Designing a minibinder against a dromaiocalcin-1-like protein

The surface we are looking at belongs to a dromaiocalcin-1-like protein from Characoidei, possibly a single domain of it. Our 72-residue minibinder covers a stretch of strands and loops rich in valine, isoleucine and tyrosine, along with a neighbouring helix bearing charged side chains. Every structure here is a computer model, and every effect on binding is predicted from those models rather than measured.

Here is the target: MVHSPQLVLVQKNMTWEEALNYCRDTYTDLASLTSYEENALAVRKSTAAEVSHVWIGLHFVVRYWIWVDGHALEYKAWSGDEDPKCPARNLRCGALETDTNTWTHRDCGEKLNFLCYKK

And here is the starting binder: MSFVELIHAAGGKEIPAEFIKEQLRALYGDAINVDDDGDNEDAEGVSYEDLKLLVKLFRYHYYRELRRRRRQ

Backbone model:
């Protein structure tokens, strides 16, 4: 049986870095969504709270997108067919778009609700 | 410079070199040459902002590992 971390929607509007700090202080980390099932759960929690965009633990660092919690970025749900290539310097943070069940890259200074996970 | 040297210079001096390498392997796998201790082509041109973010990520995981070991 595979144990999944508990996803926690935080309905506070924070920049991506502020959200990271909050999750690491209060729970465990900014959430990674590593399977179709985890992505669907994240969408259900956000939709039930009527939140359309939430920060998740995606960041473009040293030429690649990564999960900041260290999970491998194998499962992908980008809105396009591939990882966003060469994102502009301020557009290197990833968010979940709940209407499409997909990830988009967005301005890291944008204040959004966010998902943490708790071990 | 190597990735370890860059990470240390960006504020991560307390993080052991082998821990930094483990974290980079977890994040990038084979996409980046982590084990090169000399001038590293993959490390060239890495922005200071990227290095600061990596320091923040690795410091968090390092102190979590230290705290876990103390509880055992």
């Amino acid at each position: 049986m595979v144990h999944s971390p508990q996803l926690v929607l935080v309905q506070k509007n924070m920049t991506w870095e502020e959200a990271l700090n909050y999750c690491r202080d209060t729970y465990t980390d900014l959430a990674s969504l590593t399977s179709y099932e985890e992505n669907a759960l994240a969408v259900r929690k956000s939709t039930a709270a009527e939140v359309s965009h939430v920060w998740i633990g995606l960041h473009f660092v040293v030429r690649y997108w990564i999960w900041v919690d260290g999970h491998a970025l194998e499962y992908k749900a980008w809105s396009g067919d591939e990882d966003p290539k060469c994102p502009a310097r301020n557009l290197r943070c990833g968010a979940l778009e709940t209407d499409t069940n997909t990830w988009t890259h967005r301005d890291c200074g944008e204040k959004l609700n966010f998902l943490c996970y708790k071990k | 410079m190597s990735f370890v040297e860059l990470i240390h210079a960006a504020g991560g001096k307390e993080i052991p070199a082998e821990f930094i390498k483990e974290q980079l392997r977890a994040l990038y796998g084979d996409a980046i040459n982590v084990d090169d201790d000399g001038d590293n082509e993959d490390a060239e041109g890495v922005s200071y902002e990227d290095l600061k973010l990596l320091v923040k990520l690795f410091r968090y995981h390092y102190y979590r590992e230290l705290r876990r070991r103390r509880r055992q």

All replacements are in the binder, and each mutant is built from, and compared with, the best design so far.

We begin with p.Tyr60Glu. The tyrosine lies against target Arg24 and hydrogen-bonds to the backbone of target Thr28. Predicted binding is stronger, and we keep the replacement. Glutamate still touches that arginine, while binder Arg64 takes over the backbone bond and pairs with target Asp29. This rearrangement may outweigh its new proximity to Arg24 and the loss of binder Lys56's salt bridge to target Glu17.

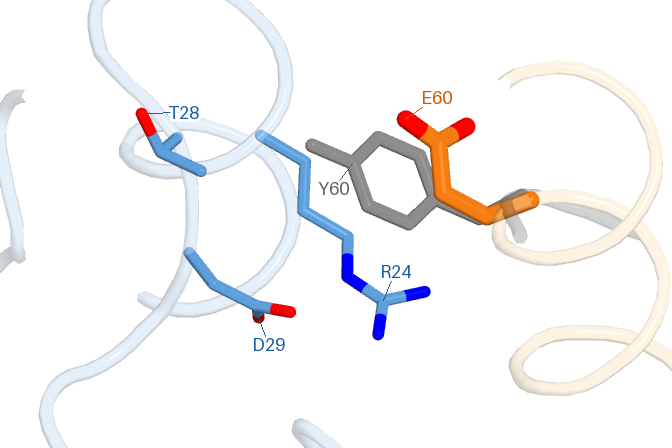
Here is p.Tyr60Glu beside Arg24, Thr28 and Asp29, with the old side chain gray, the new one orange and target residues blue. Dashes in these pictures mark polar contacts in a single prediction; the text counts only contacts that most of the models share.

Next come p.Leu27Ala and p.Ala31Lys together. The leucine touches target Ile66, and the alanine touches target Tyr64. The pair is expected to help, so both carry forward. Those contacts persist, although the lysine sits near positively charged target Lys76. Binder Ile32 now reaches target Tyr64 and binder Leu53 reaches target Val61, suggesting a snugger fit that we cannot credit to either replacement alone.

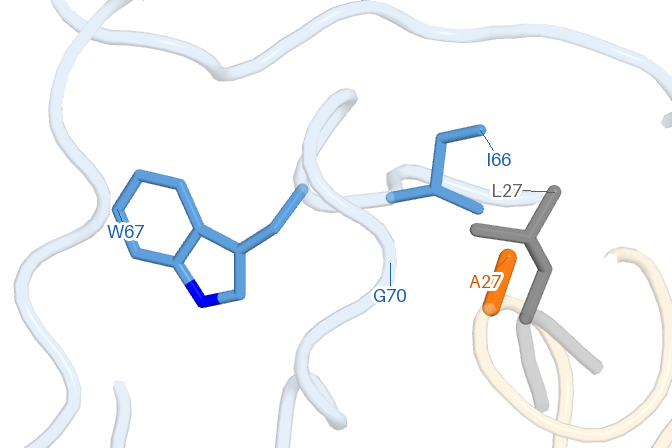
The p.Leu27Ala replacement is shown with target Ile66, Trp67 and Gly70.

With p.Lys13Glu, we reverse the charge of a loop residue that has no lasting contact with the target. Predicted binding is essentially unchanged, and we leave it aside. The glutamate finds no partner either, presumably being too far away.

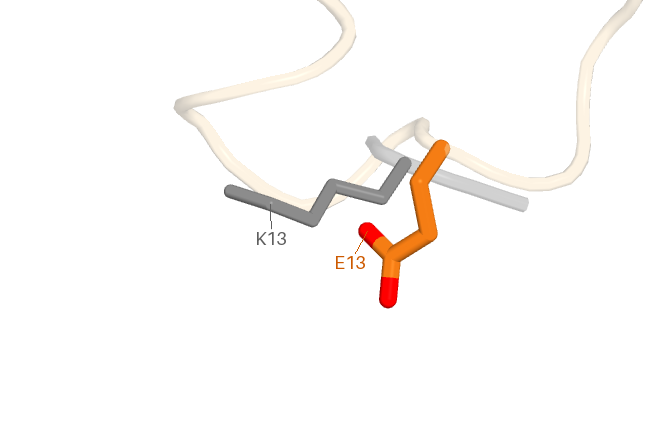
This is p.Lys13Glu, with no target residue near enough to draw.

Now take p.Leu57Asp, in the third helix, where leucine rests against target Val68. Predicted binding is much weaker, so leucine stays. Aspartate keeps that contact and forms a salt bridge with target Arg24, but binder His61 loses its hydrogen bond to that arginine. Perhaps the bridge cannot repay the cost of pulling a charge out of water beside a valine.

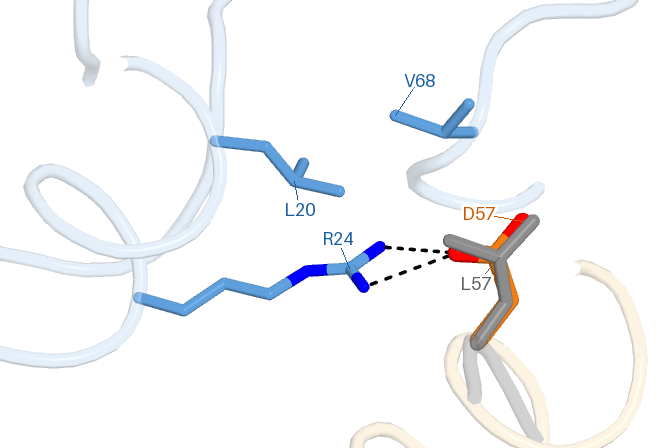
Target Leu20, Arg24 and Val68 surround p.Leu57Asp.

The following mutant combines p.Leu57Asn with p.Glu60Tyr, where leucine touches target Val68 and glutamate touches target Arg24. Predicted binding is stronger, making this the best design so far. Asparagine still touches the valine and hydrogen-bonds to both its backbone and Arg24. The restored tyrosine reclaims the target Thr28 backbone from binder Arg64, which moves away from Arg24. A neutral amide plausibly suits this partly polar spot, though the two replacements share the credit.

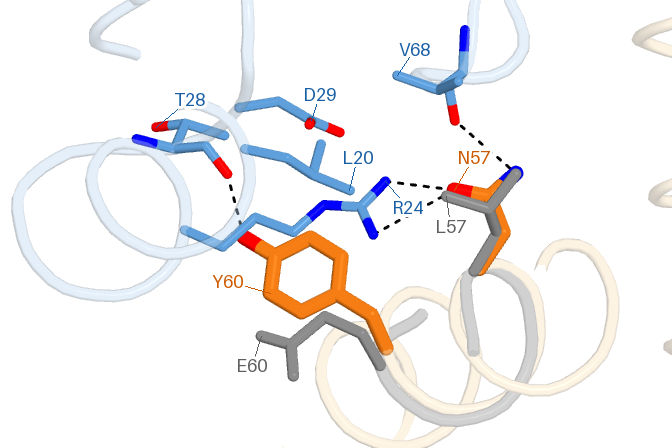
Both p.Leu57Asn and p.Glu60Tyr appear with target Leu20, Arg24, Thr28, Asp29 and Val68.

Consider p.Asp50Phe. This third-helix aspartate nestles against target Val61 and Val62 and hydrogen-bonds to the latter's backbone. The replacement is expected to hurt badly and is dropped. The model cannot place the binder reliably, probably because a bulky ring neither fits here nor supplies that bond.

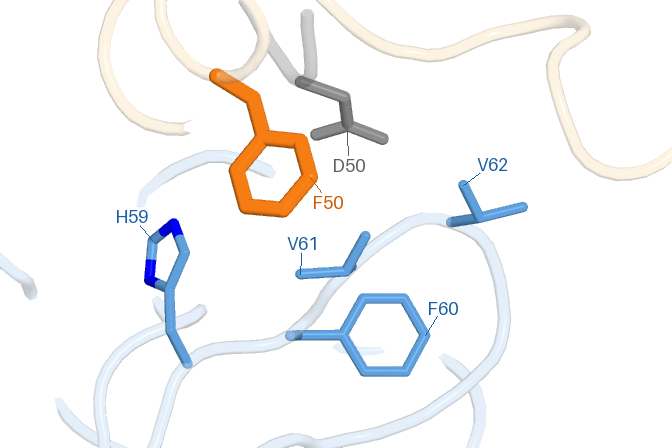
We see p.Asp50Phe with target His59, Phe60, Val61 and Val62.

We turn to p.Lys31Arg with p.Arg64Glu. The lysine touches target Tyr64 and lies near target Lys76, while the arginine lies near target Lys119. Predicted binding stays about level, and neither is adopted. The new arginine keeps the tyrosine contact, and the glutamate has no steady partner. Both like-charge encounters disappear, so they apparently cost little.

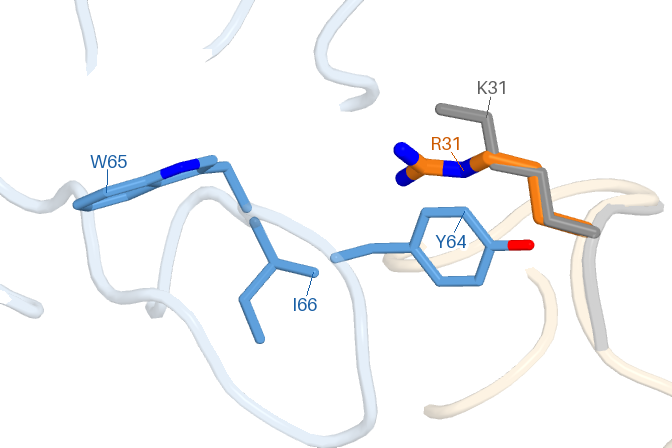
The view shows p.Lys31Arg near target Tyr64, Trp65 and Ile66.

Another mutant pairs p.Asp50Trp with p.Tyr60Asp. The aspartate sits against target Val61 and Val62, and the tyrosine meets target Arg24 and Thr28. Predicted binding is far weaker, and we discard both. No dependable binding arrangement emerges. Tryptophan may repeat phenylalanine's problem, but we cannot separate its effect from losing the tyrosine.

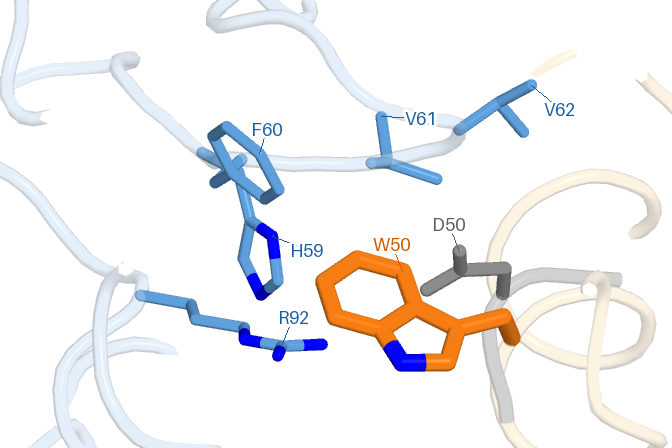
Overlaid on the earlier design's pose, p.Asp50Trp appears with target His59, Phe60, Val61, Val62 and Arg92.

Now we try p.Asp42Leu and p.Lys56Glu. The loop aspartate holds target Arg63 through a salt bridge and a backbone hydrogen bond; the lysine pairs with target Glu17 and hydrogen-bonds to target Asn21. Together they are expected to hurt considerably, and neither is kept. Leucine lies against target Val62, Arg63 and Tyr64, while glutamate only grazes target Arg24. The added nonpolar contact seems a poor exchange for the lost charge pairs.

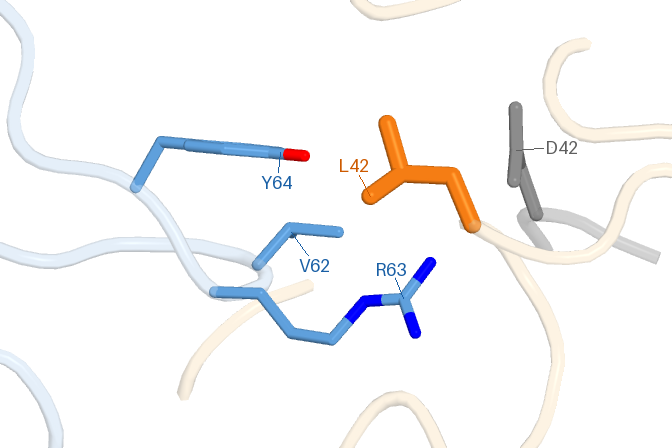
Target Val62, Arg63 and Tyr64 are drawn around p.Asp42Leu.

Next are p.Tyr28Met and p.Leu53Tyr. The second-helix tyrosine touches target Val61, Val62, Tyr64 and Ile66, and hydrogen-bonds to the Val61 backbone. The leucine touches target His59 and Val61. Predicted binding is much weaker, so we move on without them. Methionine retains only target Tyr64 and Ile66. The new tyrosine adds target Trp16 and Val68, but binder Val46 and Asp50 lose packing against target Val62. Either replacement could be loosening the fit.

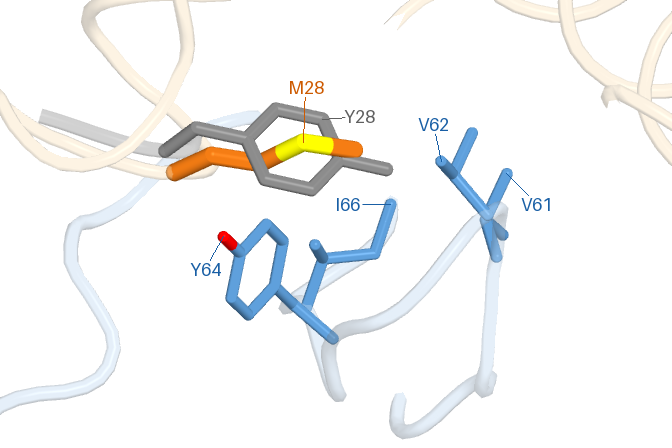
Here p.Tyr28Met sits among target Val61, Val62, Tyr64 and Ile66.

With p.Asp50Asn, we revisit the aspartate that touches target Val61 and bonds to the target Val62 backbone. Predicted binding is far weaker, and aspartate stays. Asparagine touches only Val61, and the backbone bond is gone. Since the side chains are nearly the same size, bulk cannot be the whole story; the carboxylate is probably the better hydrogen-bond acceptor here.

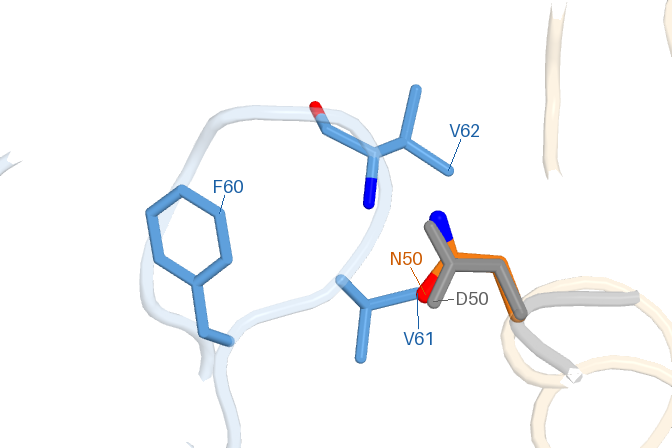
The p.Asp50Asn replacement lies beside target Phe60, Val61 and Val62.

What about p.Ala27Ser, where alanine touches target Ile66? It is expected to make little difference, and we retain alanine. Serine keeps the contact, although binder Asp50 loses packing against target Val62. The added hydroxyl appears to be tolerated without contributing anything.

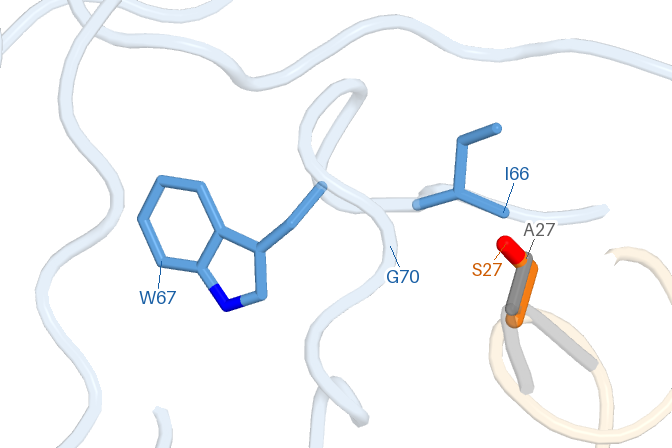
Target Ile66, Trp67 and Gly70 accompany p.Ala27Ser.

Then come p.Tyr28Asp and p.Ile32Val. The tyrosine spans target Val61, Val62, Tyr64 and Ile66, and the loop isoleucine touches target Tyr64. This mutant is expected to hurt severely and is set aside. Its placement on the target becomes uncertain. A short, charged side chain on this greasy patch is the likelier cause, though the valine may contribute.

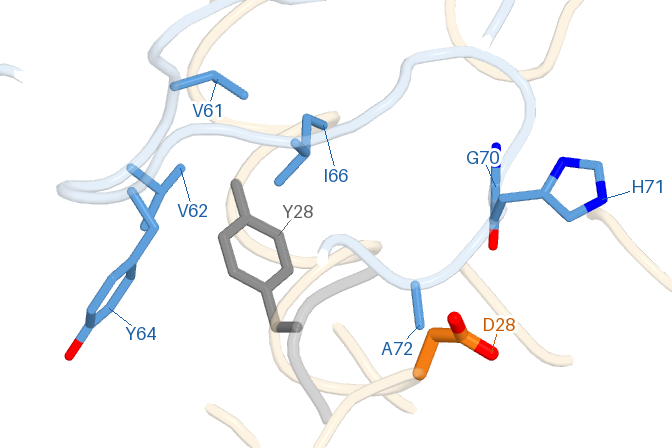
Superimposed on the earlier design's pose, p.Tyr28Asp is shown with target residues including Val61, Val62, Tyr64 and Ile66.

In the same loop we try p.Lys31Asn and p.Ile32Leu. Both existing residues touch target Tyr64, with the lysine also near target Lys76. Predicted binding hardly moves, so the best design so far stands. Both newcomers keep the tyrosine contact, and leucine also reaches target Val62. This edge seems to accept some variety.

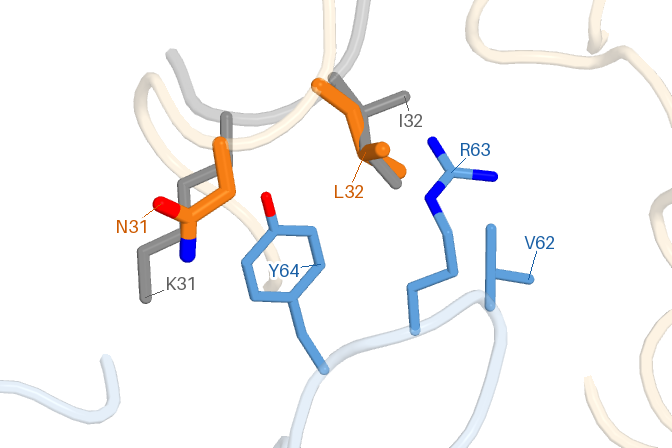
We see p.Ile32Leu and p.Lys31Asn with target Val62, Arg63 and Tyr64.

Now consider p.Ser47Pro with p.His61Leu. The loop serine has no stable target contact; the histidine touches target Asp69 and hydrogen-bonds to the target Val68 backbone. Predicted binding is about the same, and neither carries forward. Proline makes no steady contact, and leucine keeps Asp69 but loses the bond. A new salt bridge between binder Arg64 and target Asp29 may compensate.

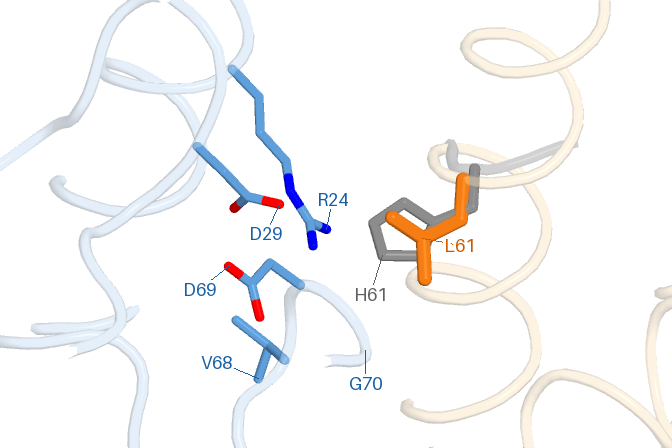
The view places p.His61Leu among target Arg24, Asp29, Val68, Asp69 and Gly70.

Here is p.Lys31Arg on its own, replacing the lysine beside target Tyr64 and Lys76. We get no appreciable change in predicted binding and keep lysine. Arginine holds the tyrosine contact and adds a hydrogen bond to the target Trp65 backbone. That bond brings no evident gain, perhaps because water serves equally well there.

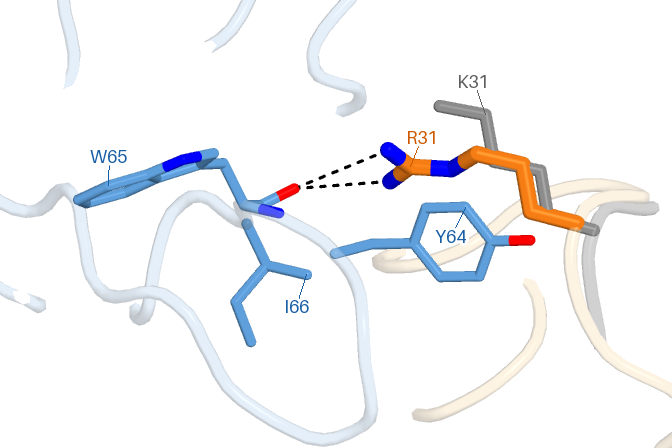
On its own, p.Lys31Arg is drawn with target Tyr64, Trp65 and Ile66.

We next combine p.Asp50Glu and p.Asn57Leu. The aspartate bonds to the target Val62 backbone, and the asparagine bonds to target Arg24 and the Val68 backbone. Predicted binding is much weaker, and both are rejected. The model finds no trustworthy way to seat the binder. Leucine was accommodated earlier, so suspicion falls on glutamate's extra length, though this mutant does not isolate it.

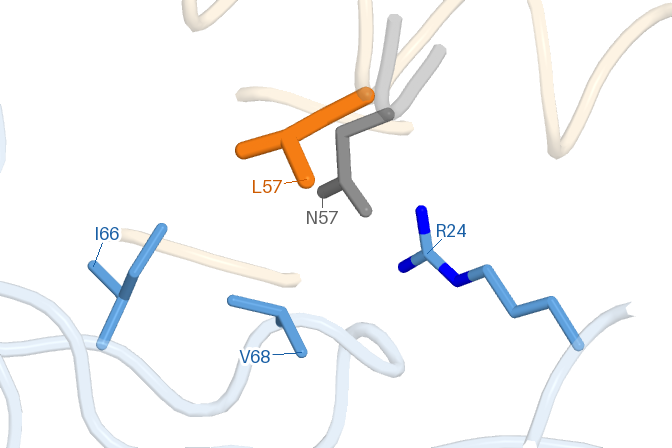
Target Arg24, Ile66 and Val68 are shown around p.Asn57Leu.

Take p.Lys31Phe together with p.Tyr60Leu. The lysine touches target Tyr64, while the tyrosine touches target Arg24 and bonds to the target Thr28 backbone. They are expected to hurt greatly, so we keep neither. The modelled complex is too uncertain to read contacts from, leaving it unclear which replacement is responsible.

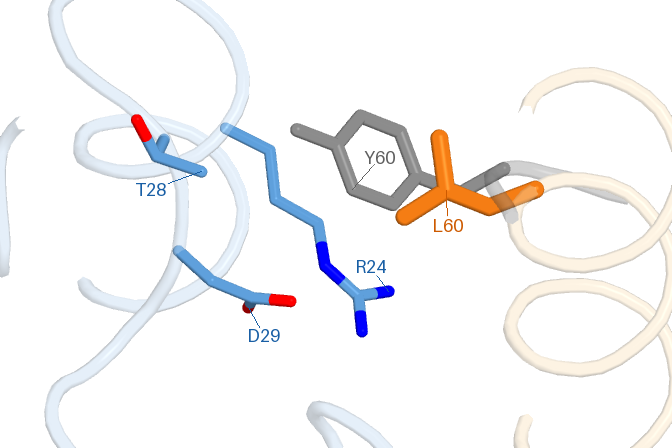
Here p.Tyr60Leu appears with target Arg24, Thr28 and Asp29.

Now p.Leu54Phe replaces a third-helix leucine that rests against target Val61. Predicted binding is far weaker, and leucine remains. Phenylalanine still touches the valine, but the binder shifts: its Tyr28 loses packing against target Val61 and Val62, and its Asp50 against Val62. The larger ring probably wedges the surfaces apart.

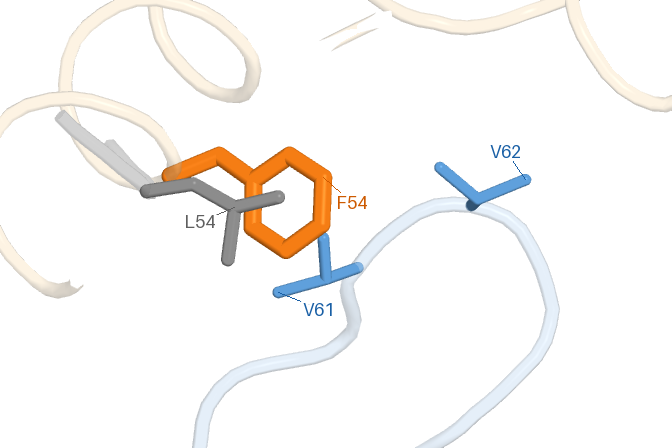
The p.Leu54Phe replacement is shown against target Val61 and Val62.

The best design overall therefore carries p.Leu27Ala, p.Ala31Lys and p.Leu57Asn, with Tyr60 back as it began. Its predicted binding is much stronger than the starting design's, and its interface is modelled with confidence.

Its sequence is: MSFVELIHAAGGKEIPAEFIKEQLRAAYGDKINVDDDGDNEDAEGVSYEDLKLLVKNFRYHYYRELRRRRRQ

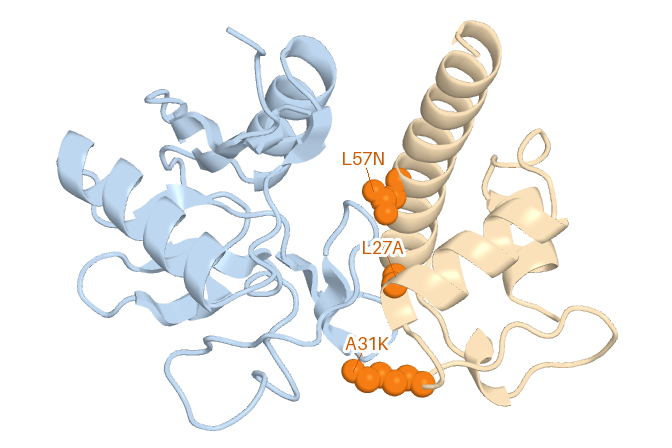
The whole final complex shows the target in pale blue and the binder in pale orange, with side chains that differ from the start as orange spheres.

So what does this target want? The predictions favor a close fit around its Val61, Val62, Tyr64 and Ile66. On the binder, that means aspartate at position 50 to bond with the backbone, leucine at 54 and, judging from paired replacements, tyrosine at 28 and leucine at 53. They also favor a small residue at 27 alongside lysine, arginine or asparagine at 31.

Around that core, the predictions favor neutral, hydrogen-bonding Asn57 with Tyr60 facing target Arg24, although glutamate also serves at 60 when 57 is leucine. Binder Asp42 and Lys56, tested only together, seem worth keeping opposite target Arg63 and Glu17. Binder positions 13, 47, 61 and 64 look more forgiving. What the predictions argue against is replacing binder Asp50, even conservatively, putting an aromatic ring at 54, or placing aspartate at 57, however attractive its salt bridge looks.